The surface this antibody covers is a largely helical patch on a helix-turn-helix domain-containing protein from Lactococcus lactis, where charged side chains lie among aromatic ones. The binder is an Fv, a pair of heavy-chain and light-chain variable domains, numbered here sequentially along each chain.

Target sequence: MEYQPNDFLTTDEIAKYYGISKPTVYNRKNDMRLISRFQPAIKFGGRRIRFKELEEFFAYFGTPECRNELNRIKALNRSKK

Starting binder: VH: QVQLQESGPGLVKPSETLSLTCTVSGFSVSSSTVSWIRQPPGKGLEWIGYIIYTGFTIFHSPLKSRVTISVDTSKNQFSLKLSSVTAADTAVYYCAKVGRRNRPPPFLAARNEYWGQGTLVTVSS VL: DIQMTQSPSSLSASVGDRVTITCRASENIYDFLAWYQQKQGKAPKLLLYAADTLEDGVPSRFSGSGSGTDYTLTISSLQPEDFATYFCQHGFTVPPTFGQGTKLEIK

The two are predicted to dock like this:
């Protein structure tokens, strides 16, 4: 299935396209929400994600910088409880 | 048929900028990822970075401050610039198409499916 | 960075031999491993990815195995065109790094 940059994908479409489980898609979506560059790509109450940012996020997710950023944000959010 | 071809000056003076172009055909630029890899003469391979068609880039950390990678989808071209070169930057430079079939997470896969022929860049006075 | 160490650095073998090249990662790479063949003066050619999956057009005498940190490339019956340098590469994290190479020479 070929998607265009401005296509918005559902959880089912993302899982099928990347060959990953729906729980993994939910986890990646939650991670995207924490990062200011990627949060705006999540639309329609979280049901759809723009393909352009999804591709960029998966590229970024493999970097140590992404892991450090997510860990920092999650630690800060826990301290604000 | 998938093809990639590197082009650019073979000789660059120290402290100047190395600039290369990768011209591609036989695949859709609009959904493609291209890596730049180099190989110093008689030595191993070193990943420089990659770019996806949207212009989003990831670089090898030691090179990050000196490297720019870009794409022009209308010309089917990817570009590499490496500033402030020294003799240590002498290498054969390759561009390679990253394969997407059976791509596992994380998205960054070690699957350079098609390679250009390479171009030698020598950094010398 | 994850470091990839190949063994041996060089190997002499005869046509028809079974050869084995190993690649060790400094930490678990979860099967995100590719093998490349590079003939002198040429670009690398992808042989296997995902540790054990053959790239299209690669002869079945090439096979991959391993998991975790230890991976193996096997050529079951060496052919004259197989004399080359072989590299492994992980793709688990950034940067994807290569092994130092194994030069396979005719005996």
């Amino acid at each position: 299935m070929e998607y265009q940059p401005n296509d918005f994908l559902t959880t089912d479409e993302i899982a099928k396209y990347y060959g990953i489980s729906k729980p993994t898609v939910y986890n990646r979506k939650n991670d995207m929400r924490l990062i200011s560059r990627f949060q705006p790509a999540i639309k329609f109450g979280g049901r759809r994600i723009r393909f352009k940012e999804l591709e960029e996020f998966f590229a970024y997710f493999g970097t140590p910088e992404c892991r450090n950023e997510l860990n920092r944000i999650k630690a800060l959010n826990r301290s604000k409880k | 048929q998938v093809q990639l071809q590197e082009s650019g000056p073979g000789l660059v003076k120290p402290s100047e900028t190395l600039s290369l172009t990768c011209t591609v055909s036989g695949f859709s630029v609009s959904s493609s990822t291209v890596s730049w890899i180099r190989q110093p003469p008689g030595k191993g391979l070193e990943w420089i970075g990659y770019i996806i068609y949207t212009g989003f880039t990831i670089f090898h950390s030691p090179l990050k401050s000196r490297v720019t990678i870009s794409v022009d989808t209308s010309k089917n071209q990817f570009s590499l610039k490496l500033s402030s070169v020294t003799a240590a930057d002498t290498a054969v430079y390759y561009c390679a198409k990253v394969g997407r079939r059976n791509r596992p997470p994380p998205f960054l896969a070690a699957r350079n499916e098609y390679w250009g022929q390479g171009t030698l860049v020598t950094v010398s006075s | 960075d994850i470091q990839m160490t190949q063994s041996p650095s060089s190997l002499s073998a005869s046509v028809g031999d079974r050869v084995t090249i190993t690649c060790r990662a400094s930490e678990n790479i979860y099967d995100f491993l590719a093998w490349y063949q590079q003939k002198q003066g040429k670009a690398p050619k992808l042989l296997l990815y995902a540790a054990d999956t053959l790239e299209d057009g690669v002869p079945s005498r090439f096979s991959g195995s391993g998991s975790g940190t230890d991976y193996t490339l096997t050529i079951s019956s060496l052919q004259p065109e197989d004399f080359a340098t072989y590299f492994c590469q992980h793709g688990f994290t950034v940067p994807p790094t290569f092994g130092q190479g194994t030069k396979l020479e005719i005996k």

At the outset, the heavy-chain CDR-H2 loop lies along the target from Lys52 to Thr63, CDR-H3 reaches target Glu55, and the light-chain CDR-L3 meets target Gly62 and Thr63. All structures and outcomes here are computed predictions, not measurements. Each step mutates the best design so far, called the reference, and is compared with it.

Does heavy-chain T54K make this binder stickier to the target?

Result: No, it is predicted to be less sticky. Heavy-chain Thr54, in CDR-H2, rests against target Lys52 and Glu56 and hydrogen-bonds to the glutamate. The variant cannot be placed with confidence, but a long lysine may be a poor substitute for that short hydroxyl-bearing side chain.

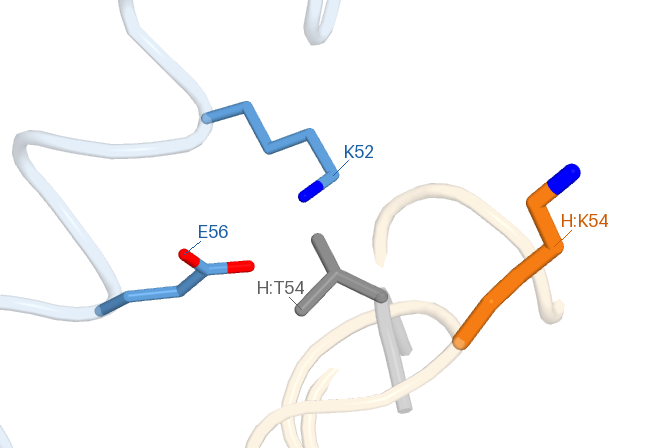
Heavy-chain T54K beside target Lys52 and Glu56, with the old side chain gray, the new one orange and the target's residues blue. Only one of the repeated predictions is pictured each time, with dashes for its possible hydrogen bonds; only those that persist from model to model count as bonds in the text.

Would the variant with heavy-chain Y50W and light-chain T93R bind less well than the reference?

Result: Yes, less well, by prediction. Heavy-chain Tyr50 of CDR-H2 leans on target Ala59, while light-chain Thr93 of CDR-L3 only grazes target Gly62. Both replacements are bulkier, but with two mutations and an uncertain pose, neither can be singled out.

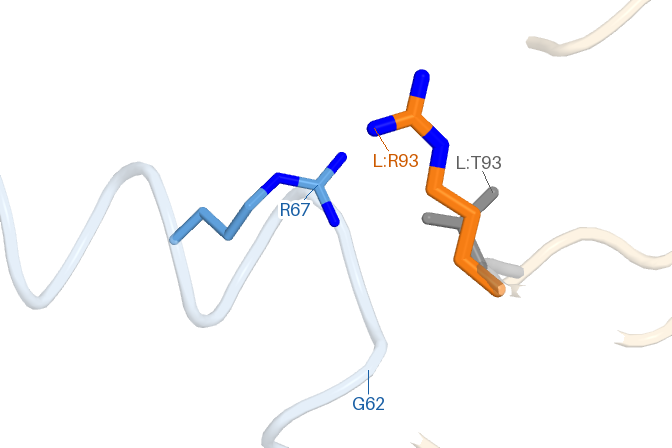
Light-chain T93R with target Gly62 and Arg67.

Is light-chain T93L alone better, worse or the same for binding?

Result: Better, as modelled. Leucine turns threonine's glancing touch into real packing against target Gly62. Glycine leaves its backbone exposed, and a longer nonpolar neighbor probably covers it more fully. The gain comes despite a lost salt bridge between heavy-chain Lys64 and target Glu65, and T93L joins the reference.

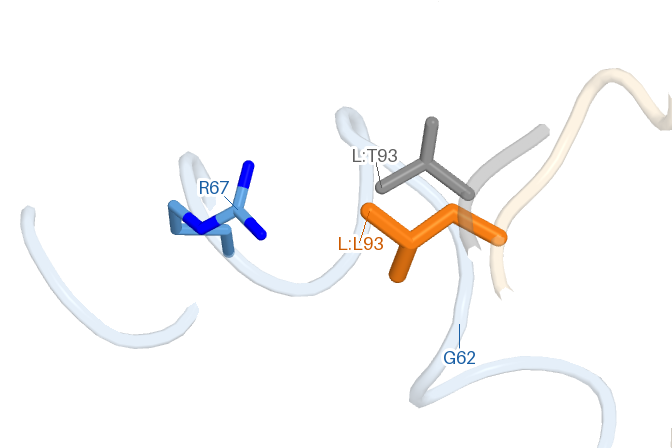
Light-chain T93L with target Gly62 and Arg67.

Is binding diminished with heavy-chain Y50K and F56N?

Result: Yes, greatly diminished in the prediction. Heavy-chain Tyr50 now hardly reaches target Ala59, but Phe56, also in CDR-H2, nestles among target Arg37, Phe38, Glu56, Ala59 and Tyr60. Trading two rings for polar side chains plausibly removes much packing surface, though no reliable pose emerges to divide the blame. The reference stays.

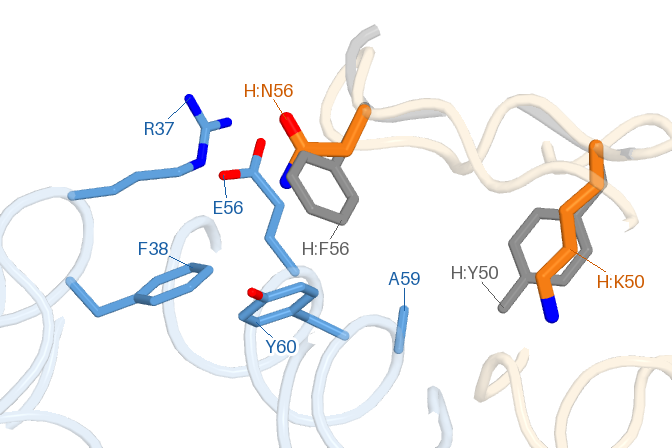
Heavy-chain F56N and Y50K, laid onto the earlier design's pose, with target Arg37, Phe38, Glu56, Ala59 and Tyr60.

By our best estimate, does heavy-chain T54I strengthen, weaken or preserve binding?

Result: It weakens binding, by this computed estimate. Isoleucine is branched like threonine but has no hydroxyl to offer target Glu56. The pose is again uncertain, yet the lysine and isoleucine results together suggest that this spot prefers a compact hydrogen-bond donor.

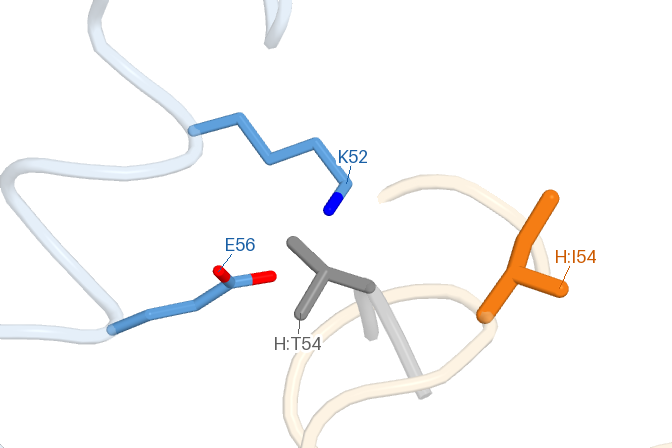
Heavy-chain T54I with target Lys52 and Glu56.

Does heavy-chain I52Y make the binder stickier?

Result: No, it is predicted to be far less sticky. Heavy-chain Ile52, in CDR-H2, sits against target Glu55 and Glu56. Tyrosine may simply be too large to fit against this helix, although the model offers no dependable arrangement to check.

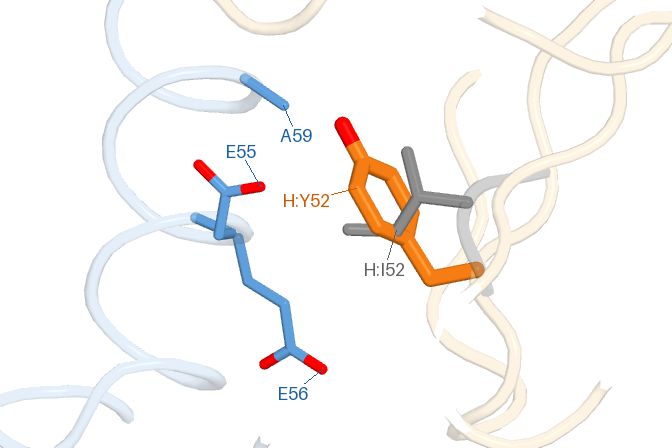
Heavy-chain I52Y with target Glu55, Glu56 and Ala59.

Would heavy-chain I52Y together with F56Y bind less well than the reference?

Result: Yes, much less well, as modelled. This alters both the isoleucine against the target's glutamates and the ring beside target Tyr60, and the variant finds no convincing pose. I52Y causes a large drop by itself, so the pair says little about F56Y.

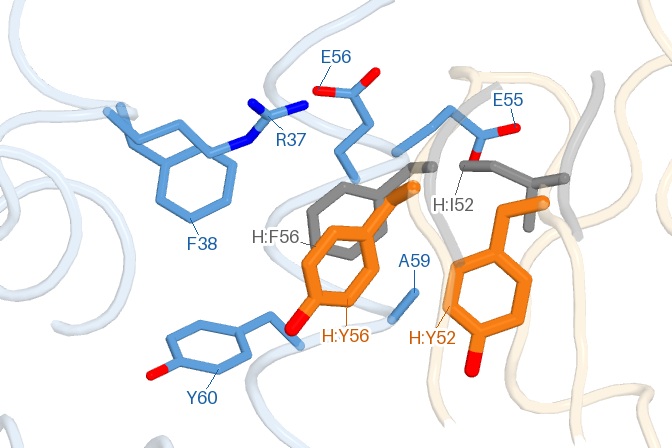
Heavy-chain F56Y and I52Y, laid onto the earlier design's pose, with target Arg37, Phe38, Glu55, Glu56, Ala59 and Tyr60.

Is heavy-chain F56L better, worse or the same for binding?

Result: Worse, in the prediction. Leucine keeps the contact with target Glu56 but gives up those with Arg37, Phe38, Ala59 and Tyr60. Being hydrophobic is apparently not enough here, since it seems to take a broad, flat ring to span these target residues.

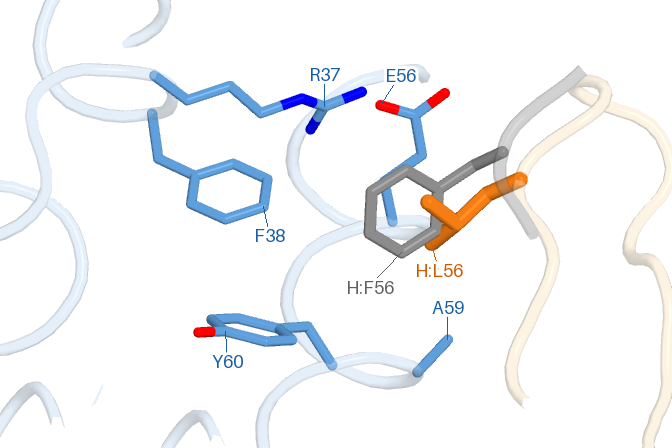
Heavy-chain F56L with target Arg37, Phe38, Glu56, Ala59 and Tyr60.

Is binding diminished with heavy-chain R103G?

Result: Yes, predicted binding is diminished. In the reference, heavy-chain Arg103 of CDR-H3 hydrogen-bonds to target Tyr17. Glycine has no side chain to do so and may also loosen the loop, though the variant's position is too uncertain to tell.

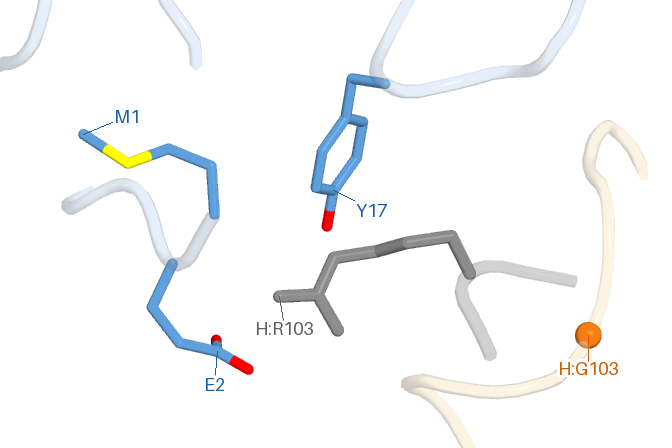
Heavy-chain R103G, laid onto the earlier design's pose, with target Met1, Glu2 and Tyr17.

What is the best estimate for heavy-chain I58P: does it strengthen, weaken or preserve binding?

Result: It is expected to weaken binding. Heavy-chain Ile58, at the end of CDR-H2, lies against target Ala59 and Thr63. Proline has less reach and restricts the backbone. Either could matter, and there is no trustworthy pose to decide between them.

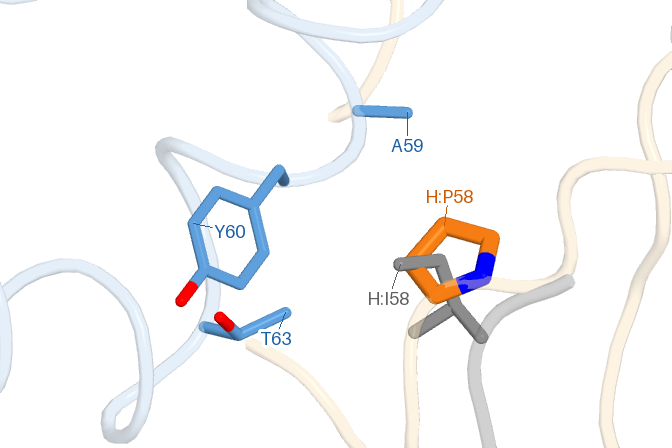
Heavy-chain I58P with target Ala59, Tyr60 and Thr63.

Do heavy-chain P106F and A109V make the binder stickier?

Result: No, it is predicted to be about equally sticky. In CDR-H3, heavy-chain Phe106 keeps proline's contacts with target Tyr18 and Phe58 and adds Ile20, while heavy-chain position 109 makes no lasting contact as either residue. Heavy-chain Phe107 gains target Phe61, but heavy-chain Arg100 loses its salt bridge to target Glu55. Gains and losses may cancel, and the reference is unchanged.

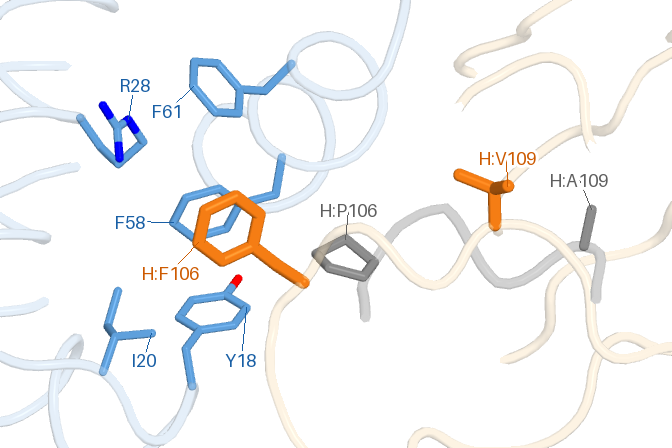
Heavy-chain P106F and A109V, the old binder laid onto the new pose, with target Tyr18, Ile20, Arg28, Phe58 and Phe61.

Would heavy-chain R100W with F107L bind less well than the reference?

Result: Yes, less well, by prediction. In the reference's CDR-H3, Arg100 pairs with target Glu55 and Phe107 touches target Ala59. Tryptophan cannot form a salt bridge, and leucine offers less surface than phenylalanine, but the variant's placement is unresolved and neither effect is isolated.

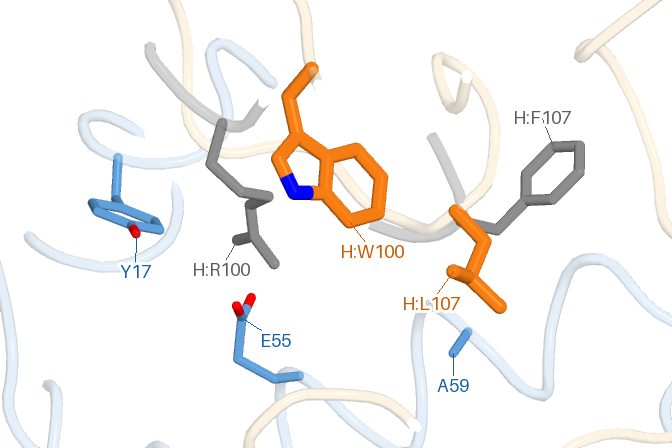
Heavy-chain F107L and R100W with target Tyr17, Glu55 and Ala59.

Is the variant with heavy-chain P106N and L108F better, worse or the same?

Result: Better, as computed. Heavy-chain Asn106 gives up proline's packing on target Tyr18 and Phe58, and heavy-chain Phe107 takes over both. Heavy-chain Phe108 settles against target Glu55 and Ala59, where leucine had no stable contact, and heavy-chain Tyr53 also gains Glu55. CDR-H3 seems to rearrange to cover more of the helix. The credit belongs to the pair, and both enter the reference.

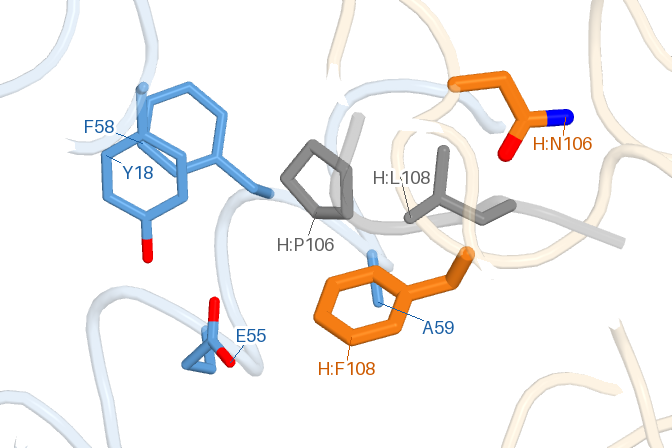
Heavy-chain L108F and P106N with target Tyr18, Glu55, Phe58 and Ala59.

Is binding diminished with heavy-chain F107P?

Result: No, it is predicted to be enhanced. Proline keeps the contact with target Phe58 and lets go of Tyr18. Elsewhere, heavy-chain Asn102 now packs against target Tyr17 and hydrogen-bonds to its backbone, and heavy-chain Ile58 gains target Ala59. A rigid proline may hold CDR-H3 in a shape that serves its neighbors. F107P is carried forward.

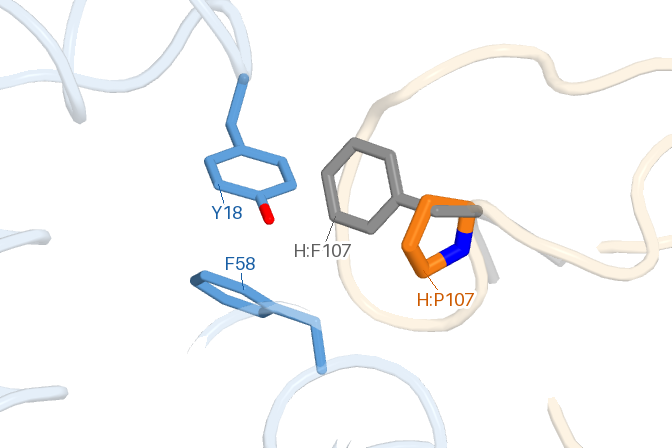
Heavy-chain F107P with target Tyr18 and Phe58.

By our best estimate, do heavy-chain I52G and P107R strengthen, weaken or preserve binding?

Result: They weaken it sharply, by this computed estimate. Glycine removes the side chain resting on target Glu56, and arginine replaces the proline against target Phe58 with something flexible and charged. Either might be costly, but the model cannot settle on a pose. Neither is kept.

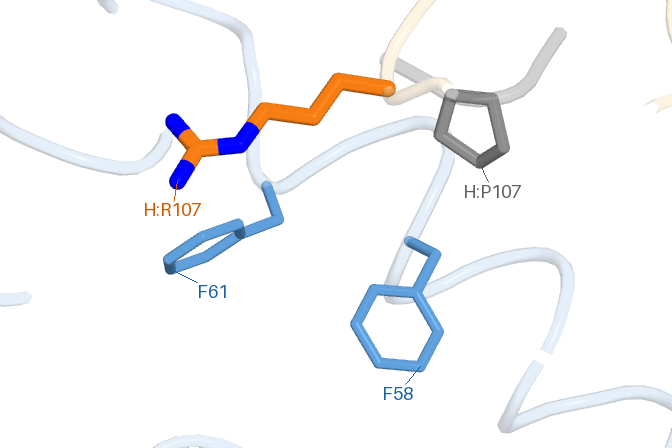
Heavy-chain P107R, laid onto the earlier design's pose, with target Phe58 and Phe61.

Does heavy-chain F56Y alone make the binder stickier?

Result: No, it is modelled as about equally sticky. Tyrosine packs against target Arg37, Glu56, Ala59 and Tyr60 just as phenylalanine does, supporting the idea that the ring is what counts. Heavy-chain Asn102 loses its hydrogen bond to the target Tyr17 backbone, with no clear overall cost. The reference keeps phenylalanine.

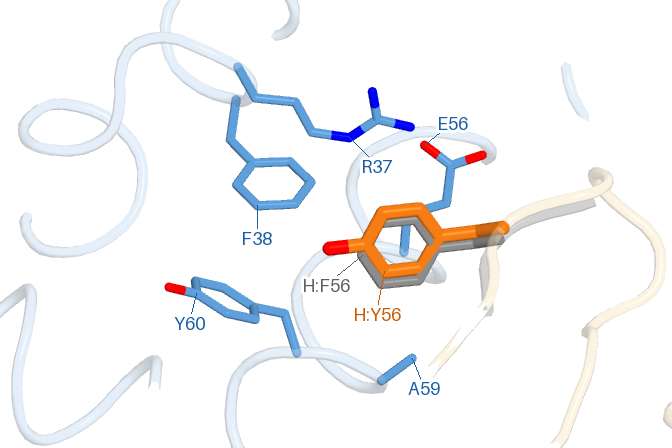
Heavy-chain F56Y with target Arg37, Phe38, Glu56, Ala59 and Tyr60.

The best design overall carries light-chain T93L and heavy-chain P106N, F107P and L108F. It is predicted to bind far better than the starting antibody, and its interface is modelled with confidence.

Final binder: VH: QVQLQESGPGLVKPSETLSLTCTVSGFSVSSSTVSWIRQPPGKGLEWIGYIIYTGFTIFHSPLKSRVTISVDTSKNQFSLKLSSVTAADTAVYYCAKVGRRNRPPNPFAARNEYWGQGTLVTVSS VL: DIQMTQSPSSLSASVGDRVTITCRASENIYDFLAWYQQKQGKAPKLLLYAADTLEDGVPSRFSGSGSGTDYTLTISSLQPEDFATYFCQHGFLVPPTFGQGTKLEIK

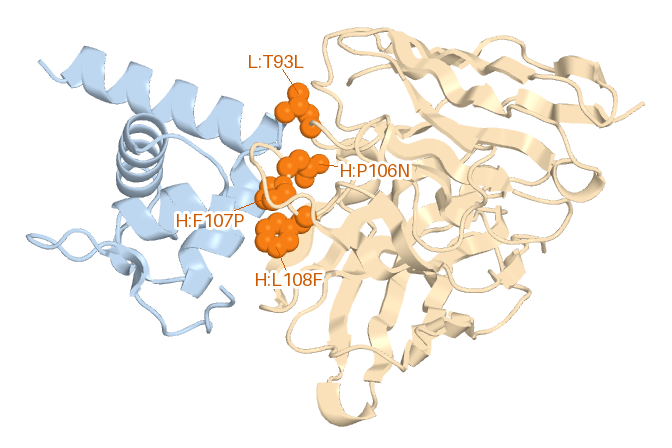
The whole final complex, with the target pale blue, the binder pale orange and the side chains that differ from the start as orange spheres.

So what does this target want? Along its helix around Glu56 and Ala59, the predictions favor a close-fitting CDR-H2: on the heavy chain, a medium aliphatic side chain at 52, a small hydrogen-bond donor at 54, an aromatic ring at 56 and isoleucine at 58. They disfavor tyrosine at 52, lysine or isoleucine at 54, leucine at 56 and proline at 58.

Over target Tyr18, Ile20, Phe58 and Phe61, the predictions favor a proline-rich CDR-H3, with heavy-chain Pro104, Pro105 and Pro107 doing the packing. Nearby, heavy-chain Phe108, introduced alongside Asn106, covers target Glu55 and Ala59, heavy-chain Arg100 pairs with that glutamate, and heavy-chain Asn102 reaches target Tyr17. Glycine at heavy-chain 103 is best avoided. At target Gly62, the predictions favor a nonpolar leucine at light-chain 93, next to the backbone hydrogen bond from light-chain Val94.